# Antibody edits against a Spirulina subsalsa response regulator

The target is a response regulator from Spirulina subsalsa, possibly a single domain of it.

Target sequence: MSQVLIIDQSPSFRQKLASLLQSCNCSVVEAEDGLEAQVKFAEHLPDLVITDTIVPSLNGYQFCTWLRNHPHWNQVPVVFCSNRNTEFDRMWGLKKGANAYVVKSAMSQELPPILAILLRSGMQVKQVA

Starting Fv, with heavy chain (HC) and light chain (LC) each numbered sequentially: VH: EVQLQQSGAELVRPGASVKLSCKASGYTLTSHAMHWVKQTPVHGLEWIGAINPSSGRIVYNQKFKGKATLTADISSTTAYMELRSLTSEDSAVYFCISNSPSGRKDYWGQGTTLTVSS VL: DIVMTQSPSSLAVSAGEKVTLSCKSSQSHPPDNYDQIAVAWYQQKPGLSPTLLIYWNSKRASGVPDRFTGSGSGTDFTLTITSVQAEDLAVYYCKQYGPPHTFGGGTKLEIK

Backbone model:
Amino acid sequence: MSQVLIIDQSPSFRQKLASLLQSCNCSVVEAEDGLEAQVKFAEHLPDLVITDTIVPSLNGYQFCTWLRNHPHWNQVPVVFCSNRNTEFDRMWGLKKGANAYVVKSAMSQELPPILAILLRSGMQVKQVA
Amino acid sequence: EVQLQQSGAELVRPGASVKLSCKASGYTLTSHAMHWVKQTPVHGLEWIGAINPSSGRIVYNQKFKGKATLTADISSTTAYMELRSLTSEDSAVYFCISNSPSGRKDYWGQGTTLTVSS
Amino acid sequence: DIVMTQSPSSLAVSAGEKVTLSCKSSQSHPPDNYDQIAVAWYQQKPGLSPTLLIYWNSKRASGVPDRFTGSGSGTDFTLTITSVQAEDLAVYYCKQYGPPHTFGGGTKLEIK
């Protein structure tokens, strides 16, 4: 059972996403802001991160950058899951080293196959922003 | 109910190795990281490292690299810590720890006393 | 590594008194990022394993009485016990979230 850290300030969205991830046989660690996410990442060593782009304290882009610059965790898969769907938002997310960008309205369809790929052994991020 | 049952006290000679166990029950082992800490009267609590049993991902405190090796066996729901090249400085109580995903509770094993006779 | 310094090393108080335990970190931020130091507090009663009291500076762990209050930011963190009970006889440890996770040296609380 893989462990996924989800980062989103909305309790109702975290509950919806957690239910989807549990149906994909994942255990879920939740954080509502970027500082909490860093602490919980260090404590739980999750296999994958799903983050909104906009969260308090440390936004999702800054969190992704933090992982990519980390000496131990620079290869952990990161997926953005956000209401923002501009070409700039997607391009910026990938530039920061994320593995995928999913719009929240499409997550039920798009997220399960992405998780299957990224949680297979050895999926790695090649760059750090 | 979550429980961590650690192996019994060990008396070992300097230079030997020992493998301590931590059997988890009441939750799925792969859903939590397993931490290990050392306790002595002189240094108090010292974090040794942690393992994610699902991926096998490990992080060590630099102080314990080369001393400790963390493993987990999902089928037996047991985490292990091997300590190598034992000296009297390794005499301590060792705990395994599983944190709930919410962070609102953690679960400590009862501790294993290791005595290295010099 | 971030050093956590606790004070006092020990103290003895009468039941019903208010106590404040101090924990200071050597840094306000970890060296590699934008985050701030966050602290947990643990209680270890004689002969027992430690138990979590406070996580995230100020949030009570499950089942922890209201008399335990954590606070602080930057480099200065405190655990306050507003009315000490006889059962509070323990060593209290603070810990910052790592890696490496680092603990303070502990404060021994005795009841007169």

Every structure here, and every gain, loss or tie in binding, is a computed estimate rather than a measurement.

## The CDR3 loops and CDR-L1

Problem: Would HC S100F, in CDR-H3, be a predicted gain or loss for binding?

Solution: A large predicted loss. HC S100 only grazes the target's H44, and with phenylalanine there the complex cannot be modelled reliably. A light contact need not mean spare room: the ring may be too bulky for this spot.

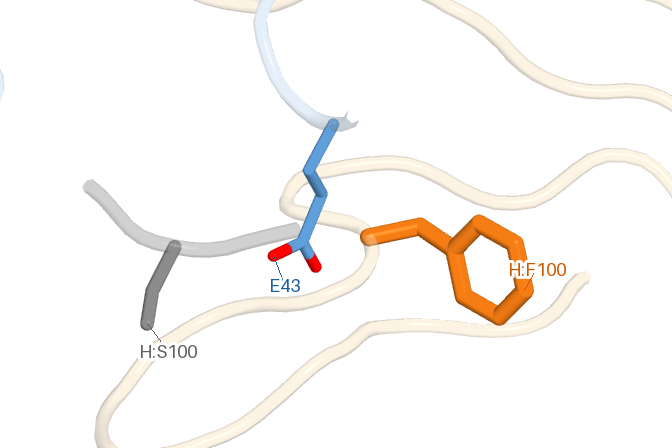
HC S100F is overlaid on the earlier pose near the target's E43, with the old side chain gray, the new one orange and target residues blue. The close-ups each come from a single predicted structure, whose polar contacts are dashed; some don't hold up in repeat predictions, and the text doesn't count them.

Problem: Could LC N33L, in CDR-L1, cost the binder some of its modelled grip?

Solution: No, the predicted grip stays about as before. The asparagine brushes the target's Q38 and W66, whereas leucine rests against Q38. A nonpolar side chain beside a polar glutamine apparently adds little, and the baseline stands.

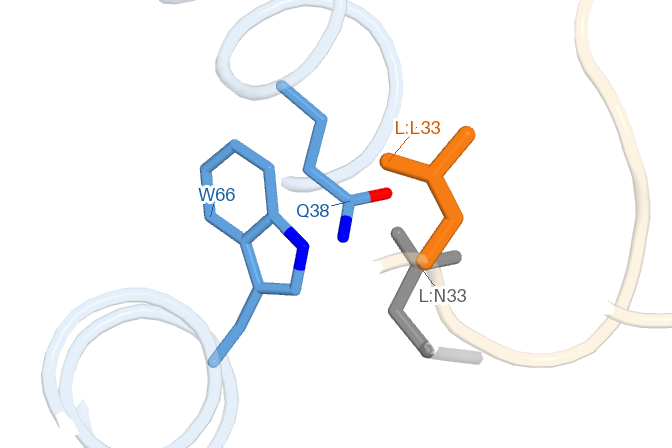
LC N33L is shown with the target's Q38 and W66.

Problem: How does LC Y97L, in CDR-L3, compare with the baseline in predicted affinity?

Solution: It is predicted to fall far short. The tyrosine lies against the target's V39 and E43, and the leucine design yields no trustworthy placement. Leucine could suit the valine, but it has no polar group to offer the glutamate, which may be the trouble.

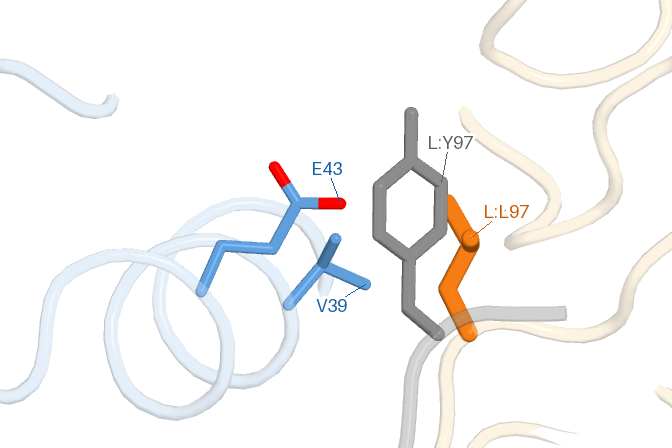
LC Y97L is shown with the target's V39 and E43.

Problem: If we make LC H101Y, also in CDR-L3, do we lose predicted affinity?

Solution: Yes, predicted affinity falls steeply. The histidine just reaches the target's A42 and E43, and with tyrosine the docking becomes uncertain. The longer ring perhaps crowds this part of the target's helix.

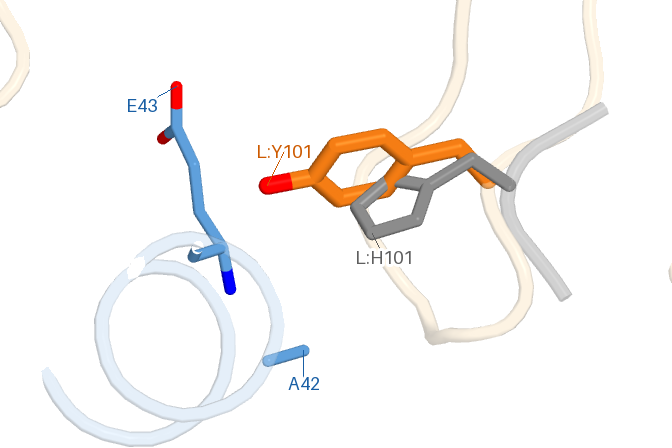
LC H101Y is overlaid on the earlier pose beside the target's A42 and E43.

Problem: Back in CDR-L1, is LC N33Y a gain or a loss for computed binding?

Solution: Neither, as the prediction hardly moves. Faint contacts with the target's Q38 and W66 give way to a ring set against W66, and HC S100 gains a backbone hydrogen bond to the target's H44. With leucine and tyrosine both neutral, this position seems tolerant but unrewarding. We keep asparagine.

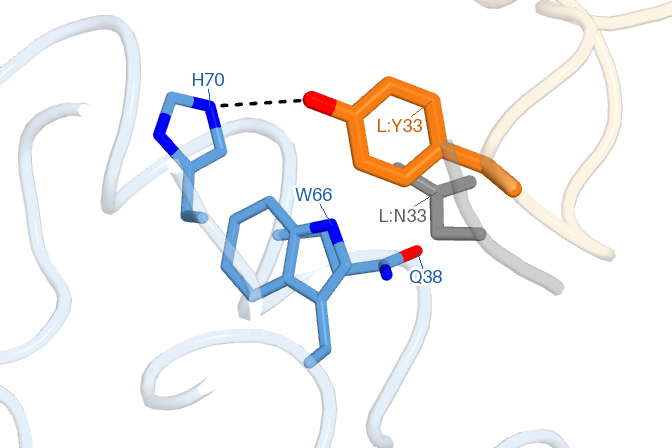
LC N33Y is shown with the target's Q38, W66 and H70.

## CDR-H2 and the target's L45–D47 loop

Problem: Could HC I58T loosen the predicted hold on the target?

Solution: Yes, the predicted hold loosens greatly. HC I58 has no lasting contact with the target, yet threonine leaves the binding mode unresolved. The contacts do not explain this. One possibility is that isoleucine supports the loop carrying its neighbours, HC R57 and V59, which both engage the target.

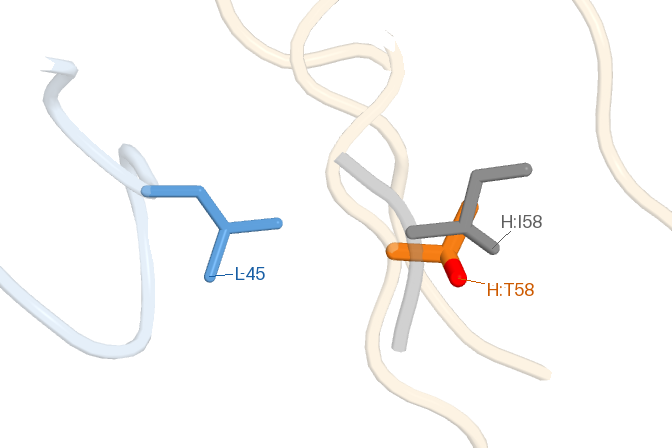
HC I58T is shown near the target's L45.

Problem: Next door, how does HC R57H measure up to the baseline in modelled affinity?

Solution: It is predicted to be far weaker. The arginine forms a salt bridge with the target's D47 and a hydrogen bond to the backbone of P46, while the histidine design gives no dependable complex. Shorter and mostly uncharged at neutral pH, histidine probably cannot do both jobs.

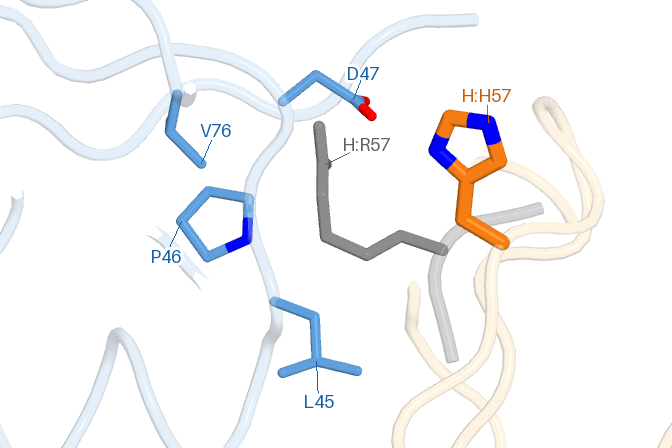
HC R57H is overlaid on the earlier pose with the target's L45, P46, D47 and V76.

## CDR-L3 and CDR-H3

Problem: If we make LC P99H, in CDR-L3, does expected affinity drop?

Solution: Yes, it is expected to drop sharply. The proline sits against the target's W73, and with histidine no convincing arrangement emerges. Proline offers a compact nonpolar surface to an aromatic ring and also restrains its own backbone, so histidine may disturb both the fit and the loop's shape.

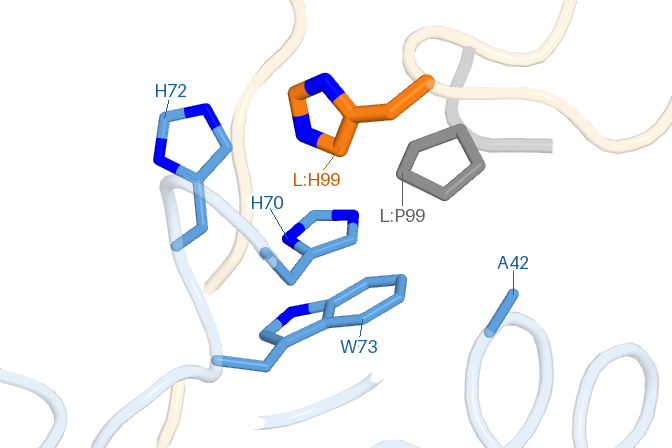
LC P99H is shown with the target's A42, H70, H72 and W73.

Problem: Would HC N99Y, in CDR-H3, help or hurt predicted binding?

Solution: It is a predicted gain, and this design becomes the baseline. The asparagine both touches and hydrogen-bonds to the target's E43, whereas tyrosine keeps only the close contact. The binder shifts, bringing LC P99 against the target's H70 and breaking the hydrogen bond from HC T30 to the backbone of the target's M1. The broad ring, or the new seating it allows, seems to outweigh the lost bonds.

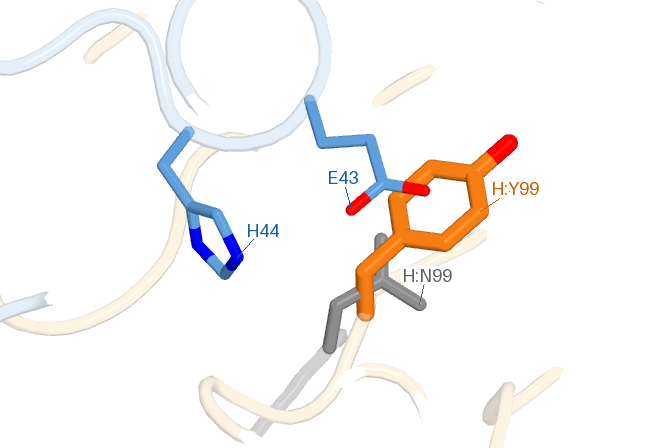
HC N99Y is shown with the target's E43 and H44.

## CDR-H2 and CDR-L1

Problem: Could HC S54G, in CDR-H2, cost some of the computed grip?

Solution: Yes, the computed grip loosens. Serine hydrogen-bonds to the backbone of the target's M1, which glycine only skims. Losing the hydroxyl is a likely cause, and glycine may also make the loop floppier. The serine stays.

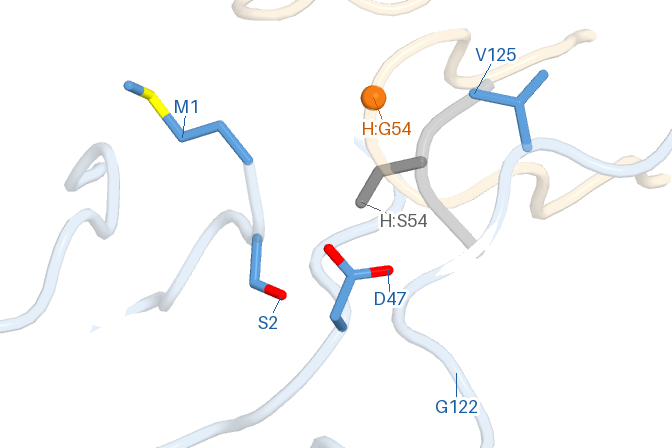
HC S54G is shown with the target's M1, S2, D47, G122 and V125.

Problem: Where does LC P31Y, in CDR-L1, stand against the baseline in predicted affinity?

Solution: It is predicted to outperform the baseline, and we carry it forward alongside HC N99Y. Proline scarcely meets the target's L35, but tyrosine lies against its W66, N69, H70 and P71. The binder moves again, and LC Y34 settles against the target's S57. A large aromatic side chain plausibly suits this ring-rich patch, though removing proline may also free the loop to reach it.

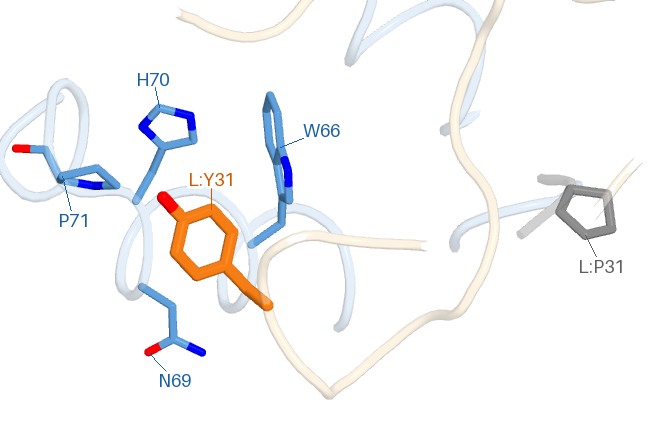
LC P31Y is shown with the target's W66, N69, H70 and P71, the earlier binder overlaid on the variant's pose.

Problem: If we make LC A38V, also in CDR-L1, do we give up modelled affinity?

Solution: No, modelled affinity is roughly kept. Valine turns slight contacts with the target's L35 and V39 into firm hydrophobic ones. As the binder shifts, LC H101 gains a hydrogen bond to the backbone of the target's A42, but LC Y34 leaves the target's S57. These changes may cancel, and alanine remains.

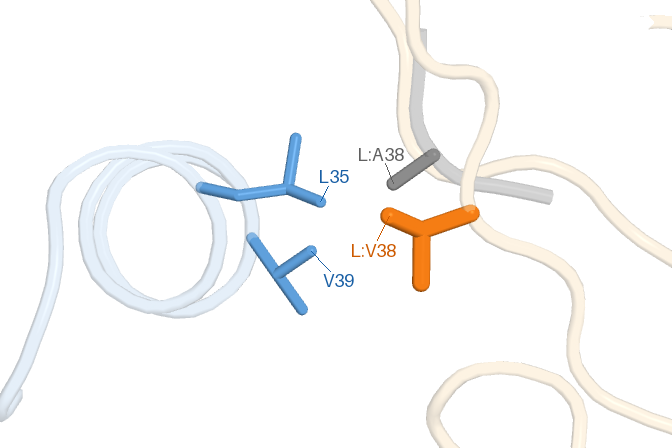
LC A38V is shown with the target's L35 and V39.

Problem: Would HC P53A, in CDR-H2, be a gain or a loss for predicted binding?

Solution: Neither one, by the prediction. The proline's backbone hydrogen-bonds to the target's Q127, while alanine merely brushes the target's V125. LC H101 again picks up a bond to the backbone of the target's A42. Either the exchange is even or the target's C-terminal end matters little, and the baseline is unchanged.

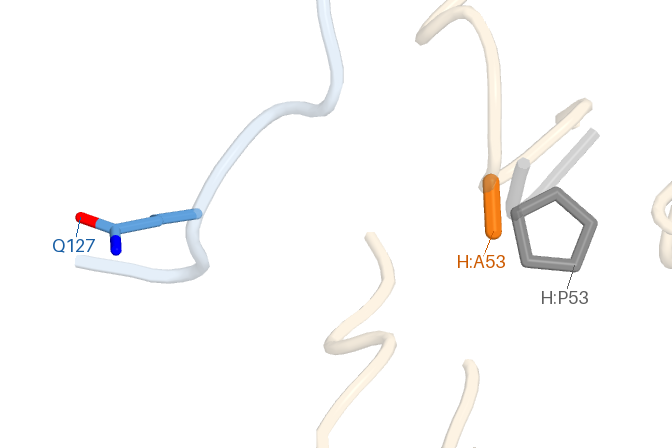
HC P53A is shown with the target's Q127.

## CDR-L3 and CDR-H1

Problem: Could LC Y97Q, in CDR-L3, weaken the binder's expected grip?

Solution: No, the expected grip tightens, and this design becomes the baseline. Like tyrosine, glutamine lies against the target's V39, but it makes a hydrogen bond to the target's E43 where the ring simply rested. Elsewhere, HC N52, HC R57 and LC P99 gain contacts with the target's L45, V76 and A42, respectively. HC S55 loses its bond to the target's D47, and LC P99 leaves the target's H70.

Recall the large predicted loss with leucine here. Tyrosine and glutamine both have reach and a polar tip, which leucine lacks, so these may be what the site needs. The comparison is imperfect, since leucine was tried on an earlier baseline.

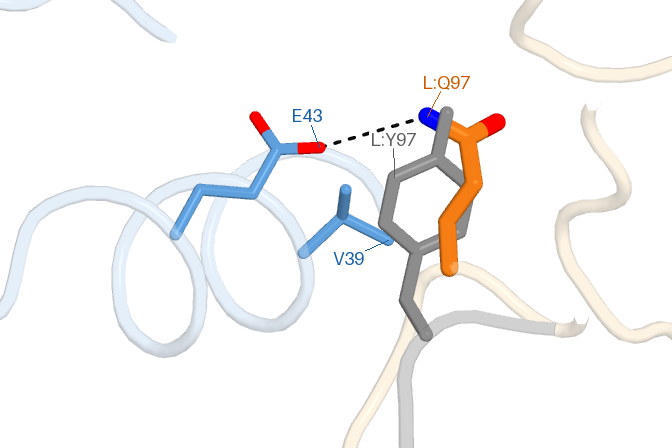
LC Y97Q is shown with the target's V39 and E43, the earlier binder overlaid on the variant's pose.

Problem: How does HC S31Q, in CDR-H1, compare with the baseline in computed affinity?

Solution: The two are predicted to match closely. In this baseline the serine makes only glancing contact with the target's M1 and Q3, and the longer glutamine leans on M1. Extra contact with a possibly mobile chain end seems to bring little, so serine is retained.

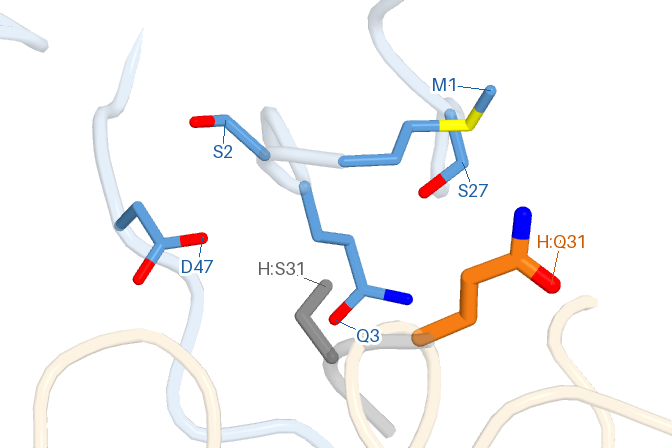
HC S31Q is shown with the target's M1, S2, Q3, S27 and D47.

## The whole interface

The best design combines HC N99Y, LC P31Y and LC Y97Q. It is predicted to bind far better than the starting Fv, and its interface is modelled with confidence.

Final sequence: VH: EVQLQQSGAELVRPGASVKLSCKASGYTLTSHAMHWVKQTPVHGLEWIGAINPSSGRIVYNQKFKGKATLTADISSTTAYMELRSLTSEDSAVYFCISYSPSGRKDYWGQGTTLTVSS VL: DIVMTQSPSSLAVSAGEKVTLSCKSSQSHPYDNYDQIAVAWYQQKPGLSPTLLIYWNSKRASGVPDRFTGSGSGTDFTLTITSVQAEDLAVYYCKQQGPPHTFGGGTKLEIK

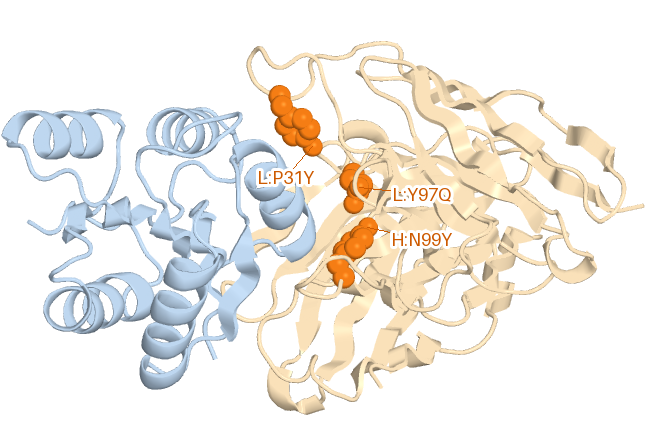
The final complex is shown with the target pale blue, the binder pale orange and the side chains that differ from the start as orange spheres.

What does this target want from a binder? The predictions favor surrounding its E43 with an aromatic ring at HC Y99 and hydrogen bonds from LC Q97 and from HC H35, which binds the backbone. At the adjoining target loop, they favor the long, positive HC R57 against P46 and D47, with HC A33, N52 and V59 covering L45.

Nonpolar surfaces carry much of the rest: LC W56 against the target's L35, E36 and V39, and the compact LC P99 against its A42, W66 and W73. Tyrosine is also favored at LC 31, although its contacts with the target's W66–P71 patch are not among those seen in the final model.

The predictions argue against phenylalanine at HC 100, tyrosine at LC 101, leucine at LC 97, and histidine at HC 57 or LC 99. They favor keeping the hydroxyl of HC S54, and keeping HC I58 even though it makes no steady target contact. Added bulk at LC 33, LC 38 or HC 31 makes new contacts without a clear predicted benefit.